The target is threonylcarbamoyl-AMP synthase from a Legionellales bacterium.

Target sequence: MSSQIDLDLIASLLSDGKIIAYPTESCFGLGCDPDNEHALNKILTLKQRSIEQGVIIIGDSFHQLQQYCHSLTTDEVSQMENAWPGPTTYIVPSSTHHWLRGKHSSIGIRVPGHDLARQICTIFAKPIVSTSANPHGLESAKTASMVRHYFHDQVDYIVDEEVGGRQLPSQIVDLKTGKILR

Starting minibinder sequence: RKFSPEEKALLRAFRRQKGNEDEAIDMAMALIDLREGNKLSPSQMAIVERYQEKAAQGEFENFYFDDE

Predicted starting complex, target first:
Amino acid sequence: MSSQIDLDLIASLLSDGKIIAYPTESCFGLGCDPDNEHALNKILTLKQRSIEQGVIIIGDSFHQLQQYCHSLTTDEVSQMENAWPGPTTYIVPSSTHHWLRGKHSSIGIRVPGHDLARQICTIFAKPIVSTSANPHGLESAKTASMVRHYFHDQVDYIVDEEVGGRQLPSQIVDLKTGKILR
Amino acid sequence: RKFSPEEKALLRAFRRQKGNEDEAIDMAMALIDLREGNKLSPSQMAIVERYQEKAAQGEFENFYFDDE
């Protein structure tokens, strides 16, 4: 293992509309530039996932995520910032790109606890799309080898590092009501 | 608005699942759409129906234990 992952290469690939696989707390995720519809459609095709479902985005801070959200109060922002970095996904109002929101007027956002995932967002200087690295109906990939088995050369780059040790699912909160959904 | 009793039962069933993160986000969005009165897509209806079955089973199990 290199003591330094080539973050500049990863950011360049994302800027070029490429798809990466990267470790998260529990499994590998697929990521792309959230502003690149073609890249997102490639992910949806690999996963056999409908565009209507929407996807979440992850970032290194709320500041990075805020352009994808609207109608948030100072107290609501503070609530999210108090939970982050961490395993909590907030569902927030959004009028961003339809390929991120699907049919919804909201989007899921998170500043993840996994350091590498945040570092990728920092060097890319934007959020990235986050969805589990598996075709529909199959288990999530927990290793780079599994990612290669599922997707072969259709994922442009695999960040070959270990997933975090978290076995519990992320918490999901509806921000506008404060209700913990899971 | 507040969740209805049926929606609260769905929420309890959802909270007991450890499942796939994509499915968890999808179910959370479906619960919000139900509360908002938005029309659910066929895929959202399928997810909700699975959790309605789990909710009914969980309430039956709770009732059974509480009575005994």

All structures and effects on binding described here are computed predictions, not measurements.

The Ala28Glu substitution in the binder is predicted to reduce affinity for the target sharply. In the starting design, which serves as the first template, Ala28 sits in helix 2 against target Ile172 and Leu181. The variant cannot be placed reliably on the target, probably because a longer, charged side chain fits poorly against this hydrophobic surface.

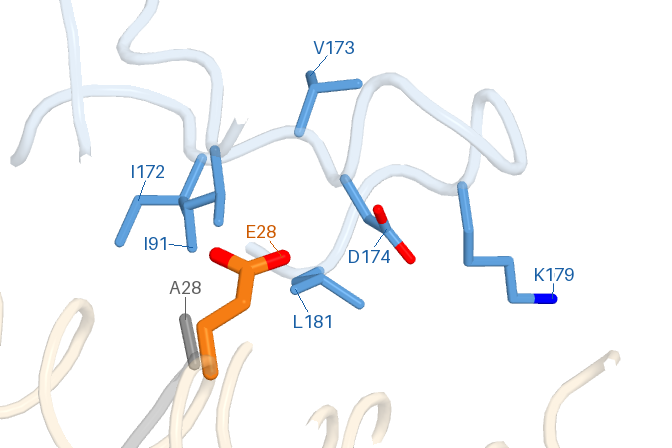
Ala28Glu, overlaid on the template's pose near target Ile172 and Leu181, with the old side chain gray, the new one orange and target residues blue. Only one of the repeated predictions is pictured each time, with dashes for its possible hydrogen bonds; the discussion ignores those that don't recur across predictions.

Leu11Ser, Gln17Asn and Asp33His together greatly weaken predicted binding. In the template, Leu11 of helix 1 rests on target Leu181, loop residue Gln17 grazes target Pro169 and Arg182, and Asp33 of helix 2 forms a salt bridge with target Lys103 and a hydrogen bond with His104. No dependable complex emerges. Losing either the hydrophobic contact or the charge pair could be responsible.

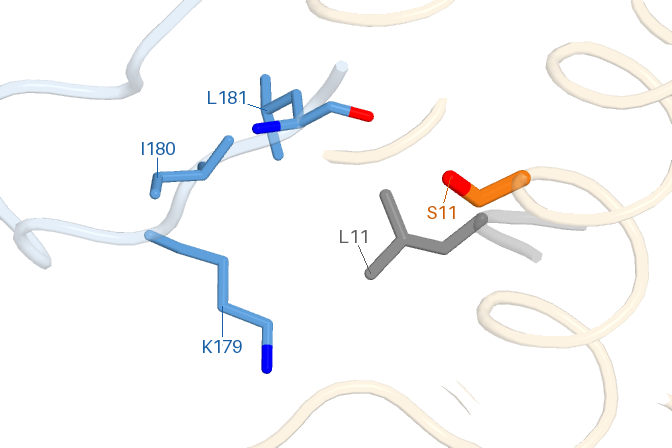
Leu11Ser, overlaid on the template's pose near target Lys179, Ile180 and Leu181.

The Glu21Arg/Leu40Glu variant's modelled grip on the target is far looser than before. Binder Glu21, in helix 2, pairs with target Arg110, while Leu40 lies in a loop and only brushes target Lys103. The variant's placement is uncertain. Facing one arginine with another is the likelier problem, although the substitutions are not tested separately.

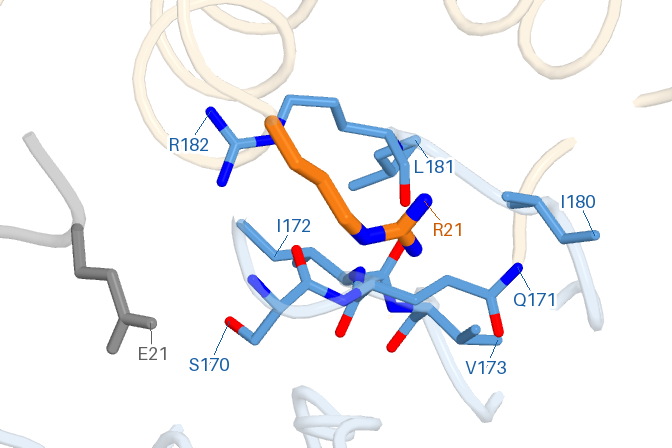
Glu21Arg, overlaid on the template's pose near target Ser170, Ile172 and Arg182.

The Gly19Tyr and Glu21Ile substitutions are computed to lower affinity steeply, leaving no trustworthy pose. Isoleucine cannot make the salt bridge to target Arg110, and tyrosine adds a large ring to the loop before helix 2, where Gly19 lies just within reach of target Arg182. Lost charge, crowding and reduced loop flexibility are all plausible causes.

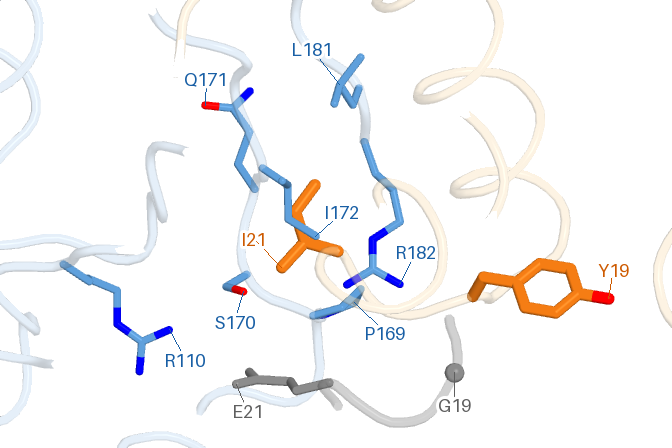
Gly19Tyr and Glu21Ile, overlaid on the template's pose near target Arg110, Pro169 and Arg182.

Asn20Arg with Glu21Thr in the binder markedly weakens predicted binding. Loop residue Asn20 makes only glancing contact with target Ser132, Asn134 and Ser140. The variant, which finds no convincing position on the target, puts a long cation there and removes the neighboring acid. Threonine is polar but uncharged, so it is unlikely to replace Glu21 as a partner for target Arg110.

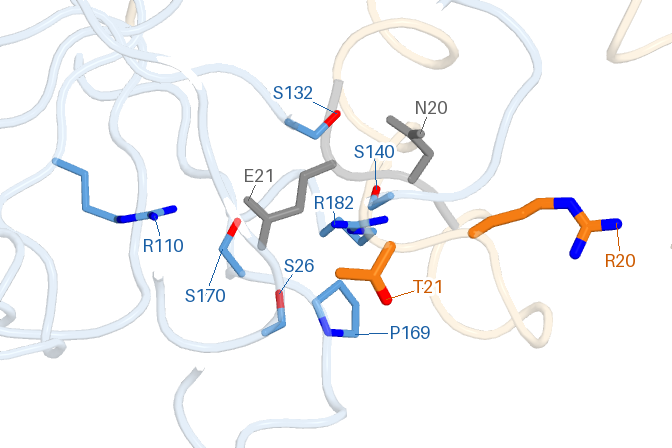
Asn20Arg and Glu21Thr, overlaid on the template's pose near target Arg110, Ser132 and Ser140.

With Glu21Leu, Asp33Gln and Gln44Gly, the expected grip is much looser than the template's, and the bound arrangement is unresolved. These substitutions remove the acids facing target Arg110 and Lys103, along with the helix 3 side chain that hydrogen bonds to Lys103. Arginine, isoleucine, threonine and leucine at binder position 21 all accompany large losses, suggesting that the acid matters, though none is tried alone.

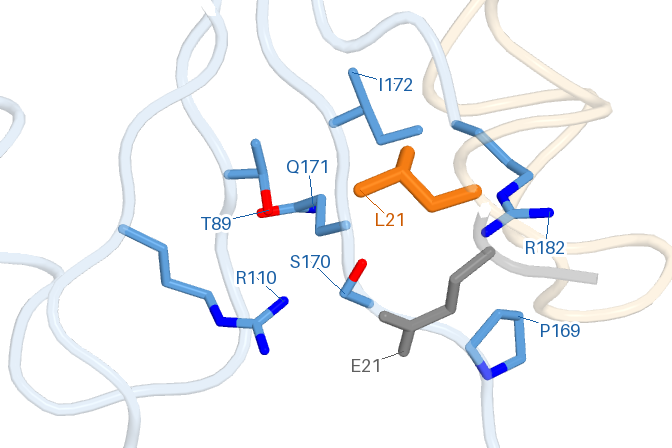
Glu21Leu, overlaid on the template's pose near target Thr89, Arg110 and Ser170.

The Glu59Asn substitution greatly enhances predicted affinity, and this variant becomes the template. Position 59 lies in a loop toward the binder's C terminus, and neither side chain makes lasting contact with the target. The contacts do not explain the gain; an indirect effect of removing the charge is possible.

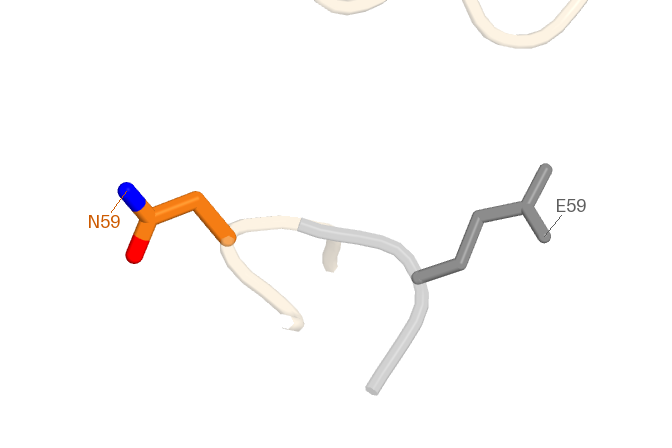
Glu59Asn, with the old binder overlaid on the new pose and no target residue close enough to draw.

Ser41Lys in the binder severely weakens modelled binding. Ser41, in the loop leading into helix 3, lies against target Lys103, and with lysine in its place the complex is no longer reliably predicted. A long, positive side chain beside a target lysine probably brings both repulsion and crowding.

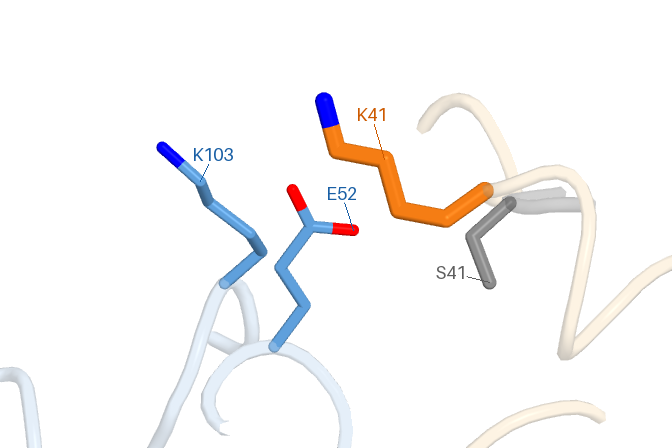
Ser41Lys with target Glu52 and Lys103.

The Arg15His/Asp26Ser/Arg35Ile variant's predicted grip is looser than before. Arg15, in helix 1, hydrogen bonds to the backbone of target Ile180 and Leu181, whereas histidine makes no persistent contact. In helix 2, Ser26 still lies against target Gln53 and hydrogen bonds to its backbone, but lacks the salt bridge from Asp26 to target Arg49. Ile35 loses the light contact of Arg35 with target Thr177 and Lys179. The binder also shifts, drawing Leu11 off target Leu181 and Ala28 off target Ile172, so the loss may have several sources.

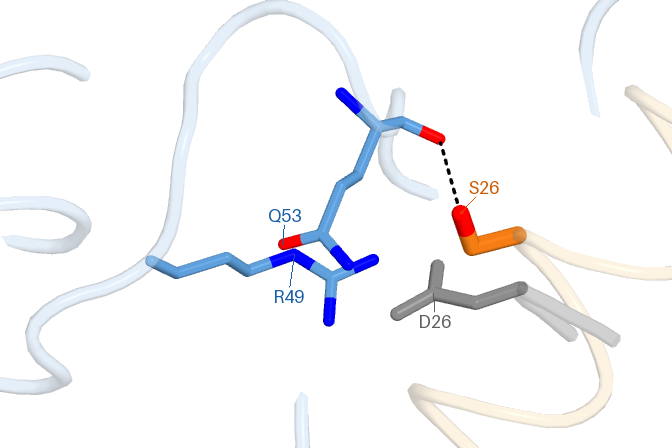
Asp26Ser with target Arg49 and Gln53.

The Ser43Val and Phe65Leu substitutions enhance computed affinity, and both enter the template. Valine at position 43, in helix 3, leans on target Gln53 as serine does, perhaps offering a better nonpolar surface. Neither residue at loop position 65 holds a consistent contact in this comparison. Elsewhere, binder Arg15 settles against target Arg182, while Glu21 loses a salt bridge to that residue and Ser41 leaves target Lys103. The gain cannot be assigned to either substitution alone.

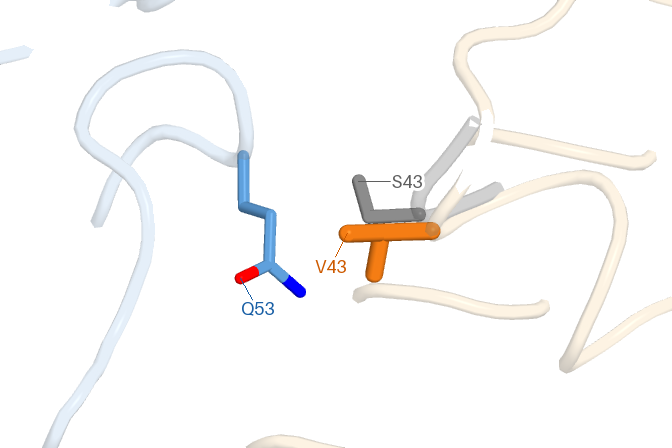
Ser43Val with target Gln53.

Asp22Gln with Asp33Tyr in the binder drastically weakens predicted binding, and no credible pose remains. Asp22, in helix 2, forms a salt bridge with target Lys47 and hydrogen bonds with Thr131 and Ser132, including the Ser132 backbone. Glutamine is longer and neutral, so it probably cannot reproduce this network. Tyrosine also removes the charge pair with target Lys103, as histidine and glutamine do at position 33 in earlier combinations.

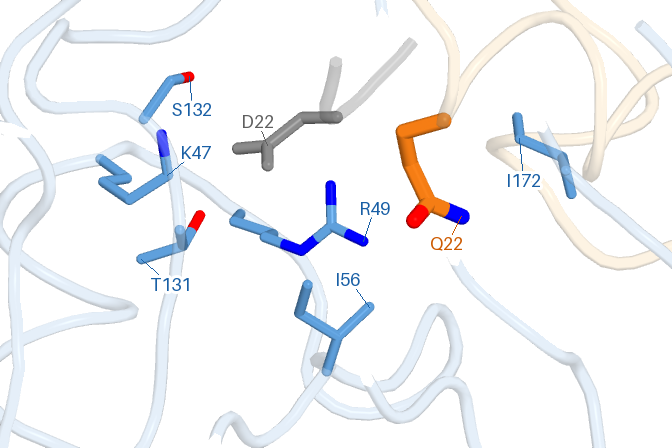
Asp22Gln, overlaid on the template's pose near target Lys47, Thr131 and Ser132.

The Glu7Gln/Phe14Asn/Gln17Ser variant's modelled grip is tighter than before, making it the new template. In helix 1, Phe14 rests on target Leu181 and Arg182, whereas Asn14 hydrogen bonds to the Leu181 backbone. Position 7 stays clear of the target, and position 17 remains peripheral. Binder Gly19 gains a backbone hydrogen bond to target Arg182 and Ala24 moves against that residue, although Arg15 loses its bond to target Leu181 and Ala28 leaves Ile172. The smaller side chains may let Arg182 nestle closer, but their individual contributions are unknown.

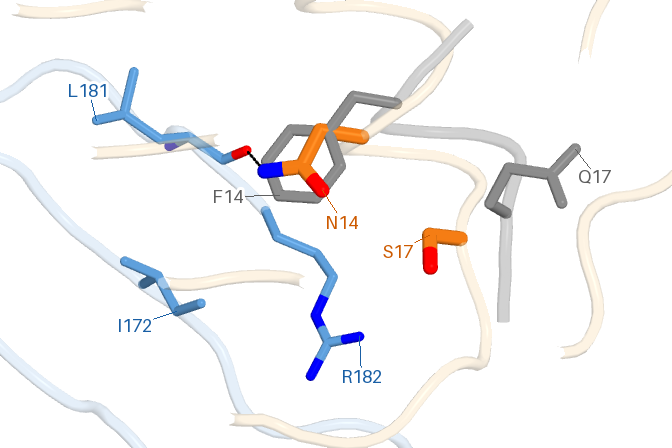
Phe14Asn and Gln17Ser with target Ile172, Leu181 and Arg182.

The Asp22Glu and Met29Ala substitutions are expected to reduce affinity heavily, and the variant has no well-defined pose. Glutamate keeps the charge at position 22, but its extra methylene may misalign the bonds to target Lys47, Thr131 and Ser132. Alanine removes most of the helix 2 side chain that covers target Ile91, His104 and Ile107. Either change could account for the result.

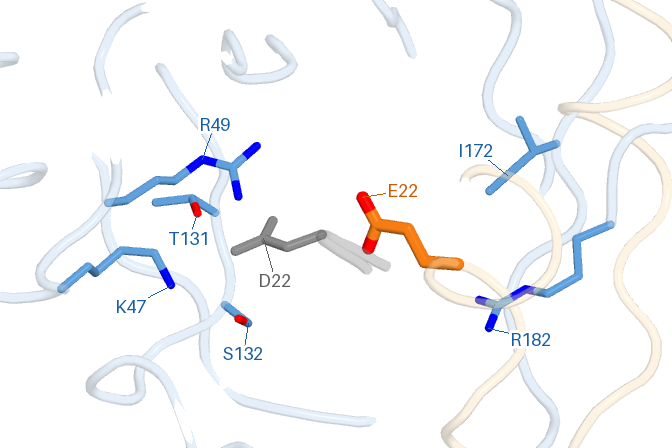
Asp22Glu, overlaid on the template's pose near target Lys47, Thr131 and Ser132.

Asp26His in the binder substantially weakens predicted binding. Histidine preserves the hydrogen bond and packing with target Gln53 but gives up the salt bridge to target Arg49. Binder Asp22 picks up Arg49 instead, while Asp33 loses its salt bridge to target Lys103, Gln44 its hydrogen bond to Lys103, and Glu21 its hydrogen bond to target Thr89. Contact with Gln53 appears insufficient without the negative charge at position 26.

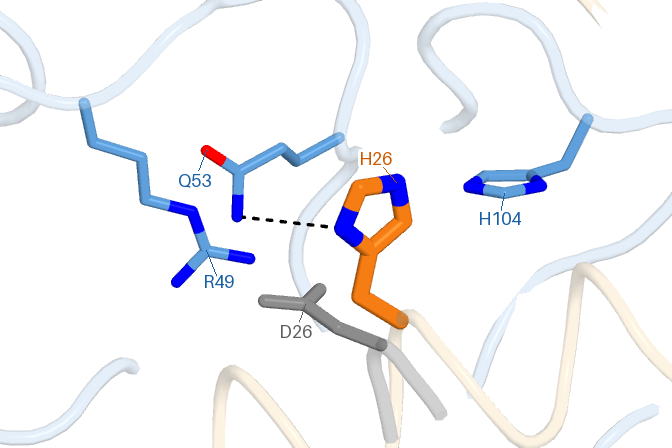
Asp26His with target Arg49, Gln53 and His104.

The Ile25Val/Ala28Val variant's computed grip is far looser than before. In helix 2, Ile25 spans target Ile56, Thr89 and Ile172, but the shorter valine reaches only Ile172. Val28 adds contact with target Ile172 to that with Leu181, yet binder Ile32 comes away from target Ile91 and Asp174. Shrinking position 25 may leave a gap, while enlarging position 28 may prop the helix off the surface, which would also fit the Ala28Glu result.

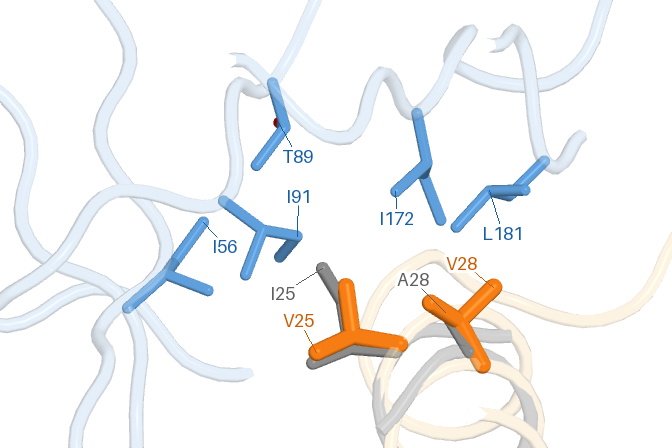
Ile25Val and Ala28Val with target Ile56, Thr89, Ile91, Ile172 and Leu181.

The Asn14Phe and Arg35Glu substitutions reduce predicted affinity. The restored phenylalanine lies on target Leu181 and Arg182 in place of the backbone hydrogen bond, and binder Gly19 and Ala24 lose their contacts with Arg182. This is consistent with a small residue at position 14 leaving room for them. Arg35 pairs with target Asp174 in the current template; Glu35 forms a salt bridge with target Lys179 instead but sits near the like-charged Asp174. Either substitution, or both, may carry the cost.

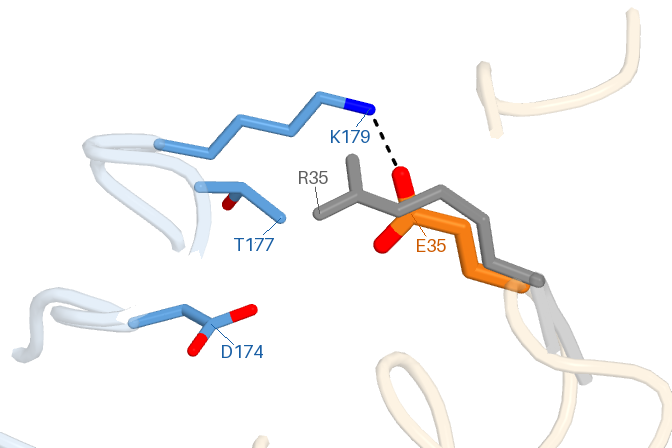
Arg35Glu with target Asp174, Thr177 and Lys179.

Asp26Ala in the binder greatly weakens modelled binding. Alanine only skims target Arg49, Gln53 and His104, making neither the salt bridge nor the hydrogen bond of aspartate. Binder Asp33 also loses its pairing with target Lys103, and Val43 leaves target Gln53. Alanine, histidine and serine at position 26 all lack the Arg49 salt bridge, making it the likeliest common cause, although the serine-containing variant, built on an earlier template, loses less.

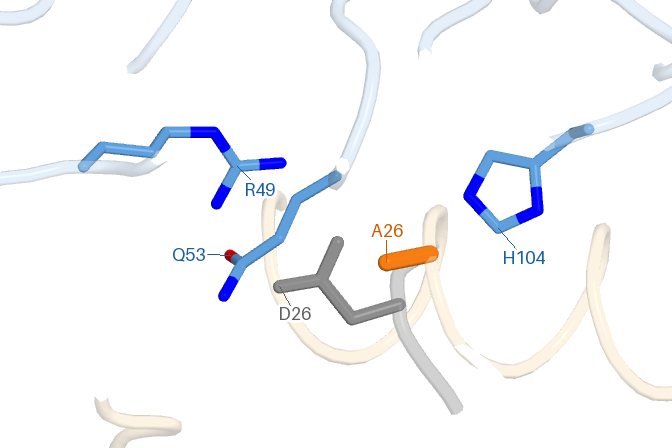
Asp26Ala with target Arg49, Gln53 and His104.

The best design overall carries Glu7Gln, Phe14Asn, Gln17Ser, Ser43Val, Glu59Asn and Phe65Leu. Its interface is modelled with confidence, and it is predicted to bind far better than the starting design.

Final minibinder sequence: RKFSPEQKALLRANRRSKGNEDEAIDMAMALIDLREGNKLSPVQMAIVERYQEKAAQGNFENFYLDDE

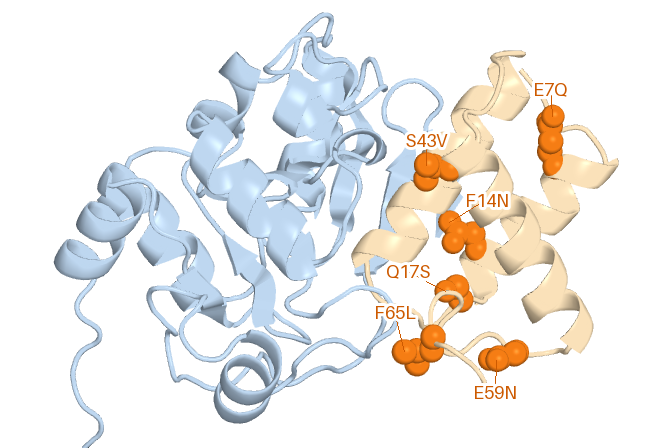
The whole final complex, with the target pale blue, the binder pale orange and side chains that differ from the start as orange spheres.

For this target, the predictions favor a binder whose helix 2 combines a closely fitted hydrophobic face with acids aimed at the surrounding basic residues. Binder Ile25, Met29 and Ile32 cover the patch formed by target Ile56, Thr89, Ile91, Ile107, Ile172 and Leu181, with a small Ala28 between them. Binder Glu21 pairs with target Arg110, Asp22 with Lys47, Asp26 with Arg49, and Asp33 with Lys103. The evidence is most direct for Asp26 and Ala28, since the others are changed only in combination or, for Ile32, not at all.

At the edges, the predictions favor binder Asn14 and Arg15 bonding to the target backbone at Leu181 and Ile180, room for target Arg182 beside binder Gly19 and Ala24, and binder Arg35 opposite target Asp174. Val43 against target Gln53 and Gln44 bonding to target Lys103 complete the helix 3 side, while Asn59 helps for reasons the contacts do not reveal. The changes to avoid, on these predictions, are removing the four interface acids, lengthening Asp22, shortening Ile25 or Met29, adding bulk or charge at position 28, and placing a lysine at position 41 beside target Lys103.